Changes to a minibinder against a DUF4136 domain-containing protein

The target is a DUF4136 domain-containing protein from Gemmatimonadota.

Target sequence: MLSKSILIAALLLAGCSYGFAGGGFPPEIRTAAVLPFENDTADPTLVQQVAQSVREAVERRLGLRSASEARADAIVRGRITRYEPDVPIAFTGGGGTGVNRTTDVAVTRRLVQMSVDVEIVEQATGKVLFQARSMNLEGQYEPGREADGRRIALELLINKIVTGAQSQW

Starting minibinder: QEEKEYRQLRRLYRKYAREYRELRRSGGRGSFYEARRLYRQYRQLRRAIKYWERQQRERREYRRRHRRAQ

Structure prediction before any mutation:
């Protein structure tokens, strides 16, 4: 009976990958500090949302613990280089005849676009653990629901960081 | 279907752009305000056309890479 209990325990350990160990970085990288992001855009609240998404990617998805800048194994920094919150992509309307003026179009779908640079560096050595420049992020939304478009774009940011960091190691 | 929608978008764009140019040449105070309205319409359409053309390019690139991989 002890053999069956040991086999069950071993199976649970094998099936339970250490969730934080799935972060993709070398095992000596355990902590990170996410520095304030530079913001080349006119939207002051965008920096907070981007930084929160980057922290989610690094801490929750890659499994690094937060630490002070002075003591962190990895330093995370970046910049928001572009933000276009209201790109129209679909329309209705625009009828009319040659003598009469063409009626206005109405936008039925819009797009949030942003570009973000991110770099994750091992503090002790200066080694680049992850780098992406000009990550283009998009989120479609219905007029009046820009926050949905931003959320979609930021979820893509999280996924690009996680996938990109894991693919390097 | 997407190609049909894209051609309709370009057709609308050309329609507004043509009306804008004609109105600018004819002049007059009322034509100034109408010209601004027309310009706003075709500018929005131009932004949308740029987006859809990029999507088309990305799809062509994806298909080419998968064809080589096979």
């Amino acid at each position: 009976m002890l053999s069956k209990s040991i086999l069950i325990a071993a199976l649970l350990l094998a099936g339970c990958s250490y969730g934080f160990a799935g972060g993709g970085f070398p095992p000596e990288i355990r902590t990170a500090a996410v520095l304030p992001f530079e913001n080349d855009t006119a939207d002051p609240t965008l920096v907070q949302q981007v930084a929160q998404s980057v922290r989610e990617a690094v801490e929750r998805r890659l499994g690094l613990r937060s630490a002070s800048e002075a003591r962190a194994d990895a330093i995370v920094r970046g910049r928001i280089t572009r933000y276009e919150p209201d790109v129209p992509i679909a329309f209705t309307g625009g009828g009319g005849t040659g003598v009469n003026r063409t009626t206005d179009v109405a936008v039925t779908r819009r797009l949030v676009q942003m570009s973000v640079d991110v770099e994750i560096v091992e503090q002790a050595t200066g080694k680049v653990l992850f780098q992406a420049r000009s990550m283009n992020l998009e989120g479609q939304y219905e007029p009046g629901r820009e926050a949905d478009g931003r959320r979609i774009a930021l979820e893509l940011l999280i996924n690009k960081i996680v996938t990109g960091a894991q693919s390097q190691w | 279907q997407e190609e049909k929608e894209y051609r309709q978008l370009r057709r609308l764009y050309r329609k507004y752009a043509r009306e804008y140019r004609e109105l600018r040449r004819s002049g007059g105070r009322g034509s100034f305000y109408e010209a601004r309205r027309l310009y706003r319409q075709y500018r929005q359409l131009r932004r949308a056309i740029k987006y859809w053309e990029r999507q088309q390019r990305e799809r062509r690139e994806y298909r080419r890479r998968h064809r080589r991989a096979q």

All structures and binding effects described here were computed, and however reasonable they look, none was measured.

1. The A48P mutant was expected to be a much weaker binder than the starting design, which remained the best design so far. In the binder's second helix, A48 had rested against the target's strand residues I89 and F91. The mutant could not be placed reliably on the target, probably because proline lacks the backbone NH that a helix needs and distorted this stretch.

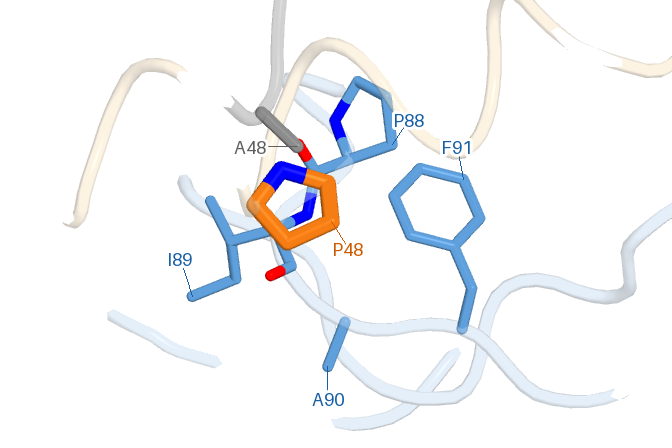
A48P laid onto the earlier design's pose near target P88, I89, A90 and F91, with the old side chain gray, the new one orange and target residues blue. In every panel, a dashed line is a polar contact in that particular model; the discussion ignores those that don't recur across predictions.

2. With A48I/Q55R, the design was expected to bind about as well as before, and the changes were not kept. Isoleucine extended the contact at position 48 to target P88 and A90, while R55 formed a salt bridge with target E138, which glutamine had only grazed. Losses in the first helix may have offset this, as binder K15 and Y16 stopped resting against target T102.

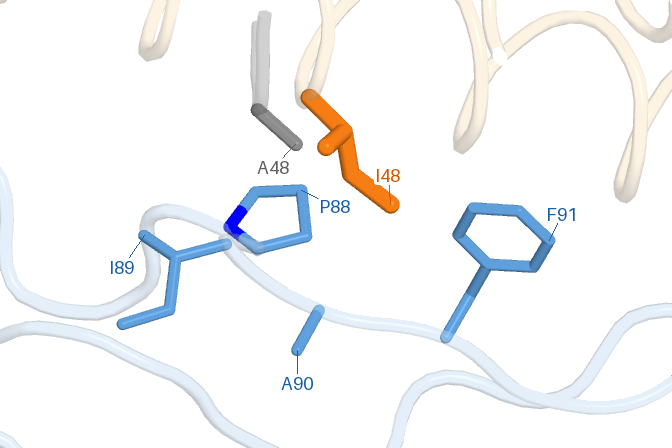
A48I beside target P88, I89, A90 and F91.

3. K15Y was expected to be neither a stronger nor a weaker binder and was set aside. In the first helix, lysine had touched target T102 and hydrogen-bonded to the backbone of G96. Tyrosine kept these contacts, lay along G95 and G96, and hydrogen-bonded to T102. Binder E19 lost its own bond to T102, so the ring may merely have traded one interaction for another.

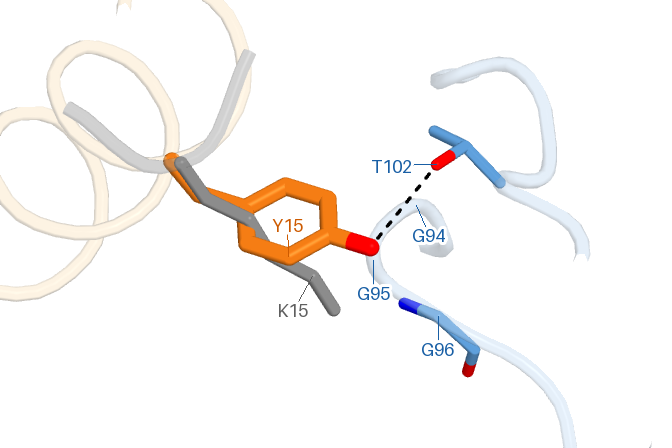
K15Y beside target G94, G95, G96 and T102.

4. L12A/A48I gave what was expected to be a much weaker binder, with no dependable bound structure, and was dropped. Binder L12 had covered target G94, and alanine may be too short to reach a residue with no side chain. Since A48I was tolerated alongside Q55R, suspicion fell on L12A, though it was not tried alone.

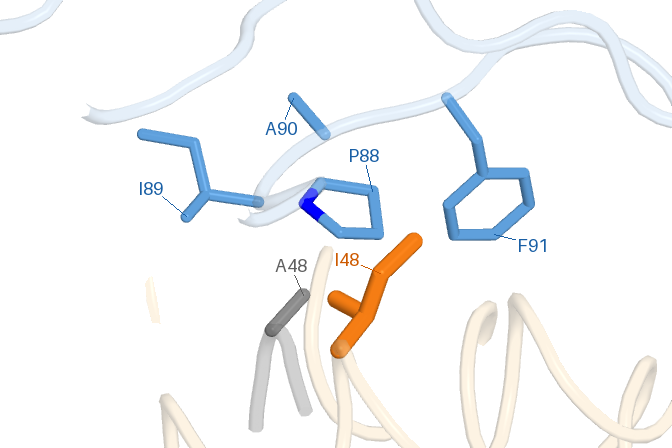
A48I beside target P88, I89, A90 and F91.

5. Q55M left the expected binding essentially unchanged and was not adopted. Like the glutamine before it, methionine only brushed target E138, and a nonpolar side chain has little to offer a carboxylate.

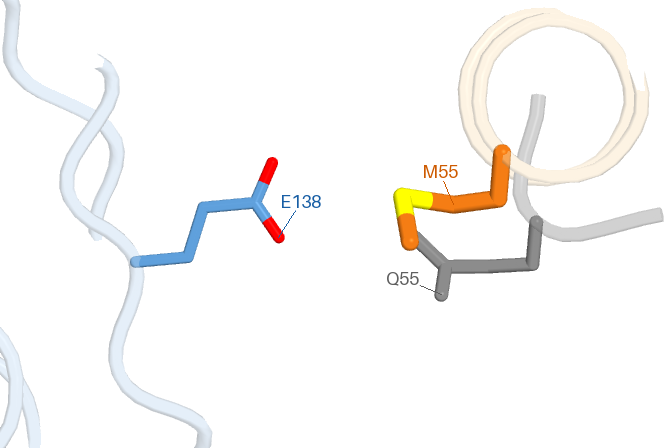
Q55M near target E138.

6. The E5I/A48I mutant was expected to be a far weaker binder and was discarded. Its position on the target was uncertain, and the earlier contacts did not explain why, since binder E5 had no lasting partner there. Losing the glutamate may have affected the first helix, or isoleucine at 48 may be tolerated only in some combinations.

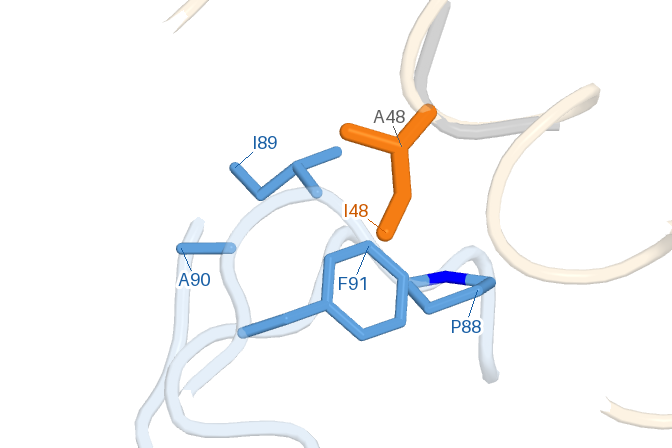
A48I laid onto the earlier design's pose near target P88, I89, A90 and F91.

7. Y16H was expected to make a weaker binder and was not kept. From the first helix, tyrosine had lain against target T102 and V105 and hydrogen-bonded to the backbone of T103. No trustworthy complex emerged with histidine, whose shorter, more polar side chain perhaps could not do both jobs.

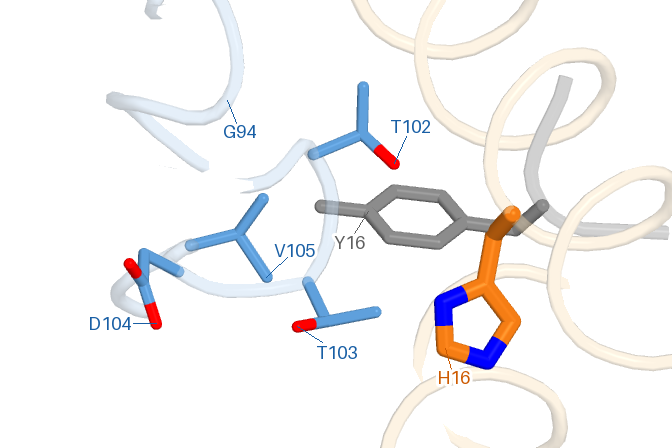
Y16H beside target G94, T102, T103, D104 and V105.

8. A much weaker binder was expected from L12A/L45M/A48V/Y51R, which had no convincing placement and was dropped. Every change altered a nonpolar contact: binder L12 with target G94, L45 with F91, A48 with I89 and F91, and Y51 with I89 and L111. Arginine seemed a poor match for that last greasy patch, but no single change could be blamed.

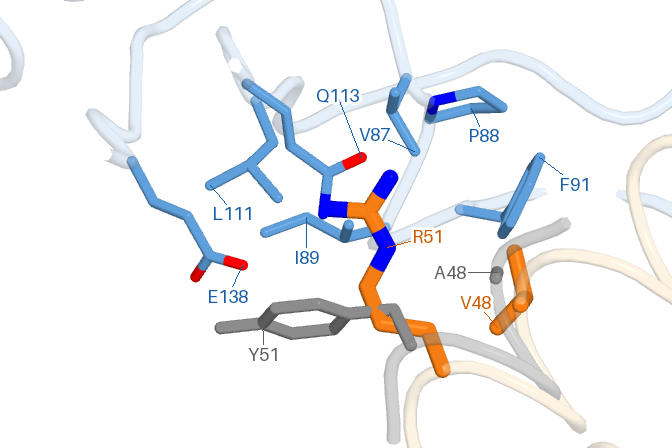
Y51R and A48V laid onto the earlier design's pose near target I89, F91, L111 and E138.

9. Y16L/Y51V was expected to be a much weaker binder, and the starting design stayed in place. The mutant's bound arrangement was unclear. Leucine could not supply the tyrosine's hydrogen bond to target T103, and valine was probably too short to span target I89 and L111. Either loss, or both, could have mattered.

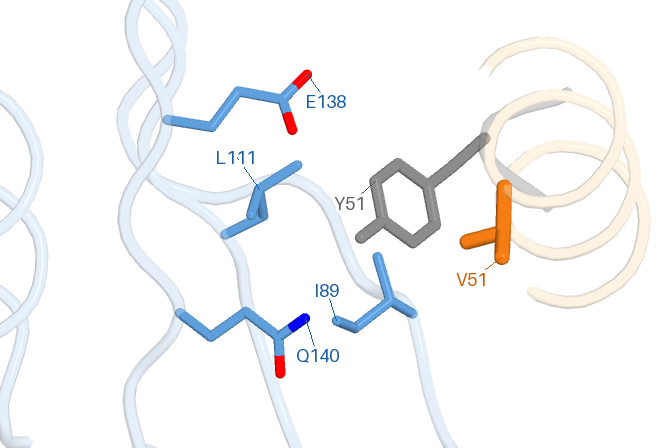
Y51V laid onto the earlier design's pose near target I89, L111 and E138.

10. With Q44H, the design was expected to be a far weaker binder, and the change was rejected. Glutamine in the second helix had leaned on target F91, whereas the histidine mutant found no reliable fit. A rigid, polar ring may sit badly among the target's nonpolar P88, F91, V105 and V107.

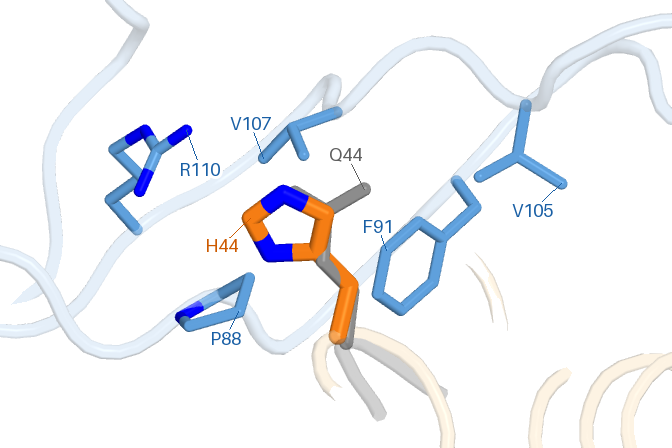
Q44H beside target P88, F91, V105, V107 and R110.

11. The Y42L/A48M mutant was expected to be a weaker binder and went no further. Position 42 made no persistent target contact with either side chain. Methionine at 48 added contacts with target P88 and A90, but binder K15 and E19 lost their contacts with target T102. The extra bulk may have shifted the binder, although an effect of Y42L on its fold was also possible.

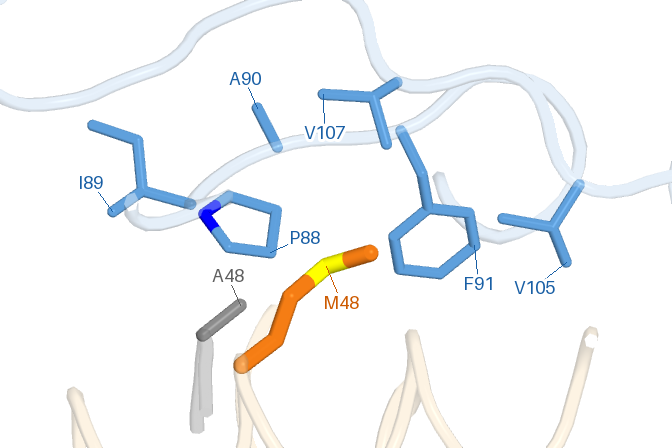
A48M beside target P88, I89, A90 and F91.

12. Q41I/Q44I was expected to be an equally good binder and was not carried forward. I44 kept the contact with target F91 and added P88, a natural match for a nonpolar side chain. I41 touched target V105 but gave up glutamine's hydrogen bond to its backbone and the contact with D104, while binder K15 and E19 slipped from target T102. Gains and losses may have cancelled.

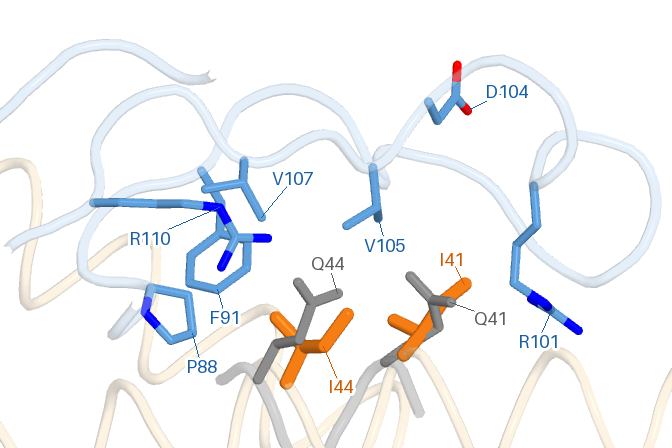
Q44I and Q41I beside target P88, F91, D104 and V105.

13. Y16K/E19R produced what was expected to be a weaker binder and was set aside. K16 still hydrogen-bonded to the backbone of target T103, but lost the ring's contacts with T102 and V105. R19 found no regular partner, whereas glutamate had bonded to T102. Together with the histidine and leucine mutants, this suggested that position 16 needs both a broad surface and a hydrogen bond.

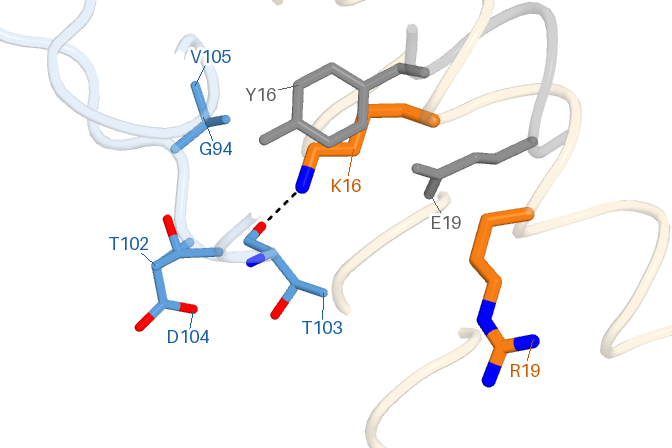
Y16K and E19R near target T102, T103, D104 and V105.

14. Q8R was expected to be a stronger binder and became the best design so far. Glutamine in the first helix had made no lasting target contact, but the longer arginine hydrogen-bonded to the backbone of target F91. That added anchor probably accounted for the gain, even though binder A48 lost contact with target I89.

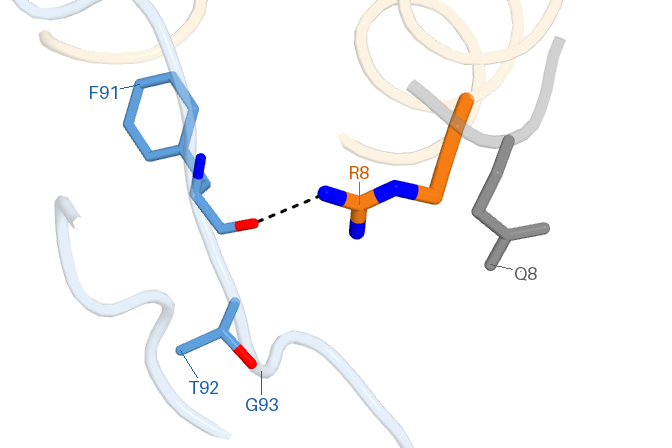
Q8R beside target F91, T92 and G93.

15. The E34L/R37L/Q41I/R47K mutant was expected to be a weaker binder than the Q8R design, which was retained. The leucines removed the salt bridges from binder E34 to target R101 and from binder R37 to target D104. I41 and K47 lost hydrogen bonds to the target backbone at V105 and D86, respectively. New nonpolar contacts with target T102 and V105 apparently did not compensate, though the changes could not be judged separately.

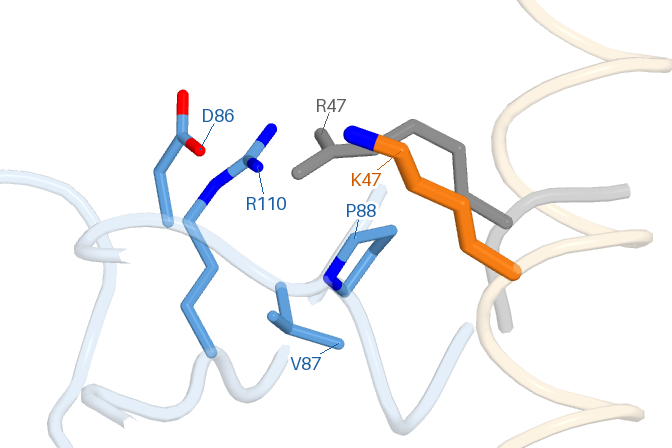
R47K beside target D86, V87, P88 and R110.

16. A stronger binder was expected from R21Q/Q44I/R47Q/W52Y, which replaced the Q8R design as the best design so far. I44 gave up a hydrogen bond to target R110 but nestled against P88, F91 and V107. Q47 kept arginine's contacts with target D86 and P88 without placing a positive charge near R110. Y52 preserved tryptophan's contact and backbone hydrogen bond with target I89, and position 21 stayed out of the interface. Better nonpolar fit and less repulsion were plausible causes, but neither was isolated.

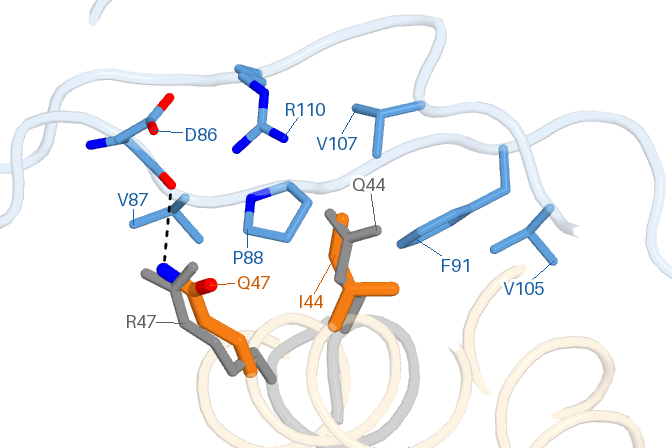
Q44I and R47Q beside target D86, P88, F91, V107 and R110.

17. L9A/Y52F was expected to be a stronger binder than the best design so far, and both changes were kept. A9 only skimmed target F91, which leucine had pressed against, and F52 stayed on target I89 without the hydrogen bond. Meanwhile, binder E5 reached target A90 and the backbone of F91, and binder I44 gained V105. The smaller side chains may have let the helices settle differently, but their separate effects were unknown.

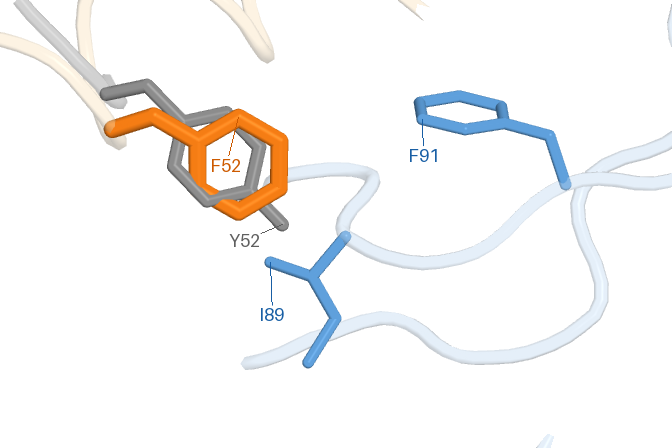
Y52F beside target I89 and F91.

The best design overall carried Q8R/L9A/R21Q/Q44I/R47Q/W52F. It was expected to be a much stronger binder than the starting design, and its interface was modelled with confidence.

Final minibinder: QEEKEYRRARRLYRKYAREYQELRRSGGRGSFYEARRLYRQYRILRQAIKYFERQQRERREYRRRHRRAQ

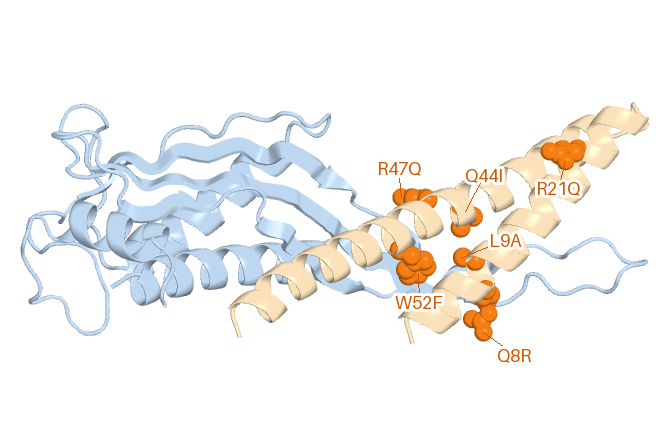
The final complex, with the target pale blue, the binder pale orange and side chains that differ from the start shown as orange spheres.

The predictions favored a binder that covers the target's nonpolar strand residues and hydrogen-bonds to its exposed backbone. Target P88, I89, F91, V105 and L111 suited hydrophobic side chains at binder positions 44, 45, 51 and 52, with alanine at 48. Long polar side chains, E5 and R8, reached the backbone of target F91, and neutral Q47 lay against target P88. Along the target's loop, the favored design kept L12 over G94, Y16 and E19 at T102, and Q41 bonded to the neighboring backbone at V105. It also paired binder E34 with target R101 and binder R37 with target D104.

The predictions argued against proline at binder position 48, histidine at 44 and replacing Y16. More tentatively, because the changes came in groups, they disfavored shrinking L12, replacing Y51 or exchanging the salt bridges for nonpolar contacts. No mutant with a larger side chain at 48 was expected to be a stronger binder, even when that side chain touched more of the target.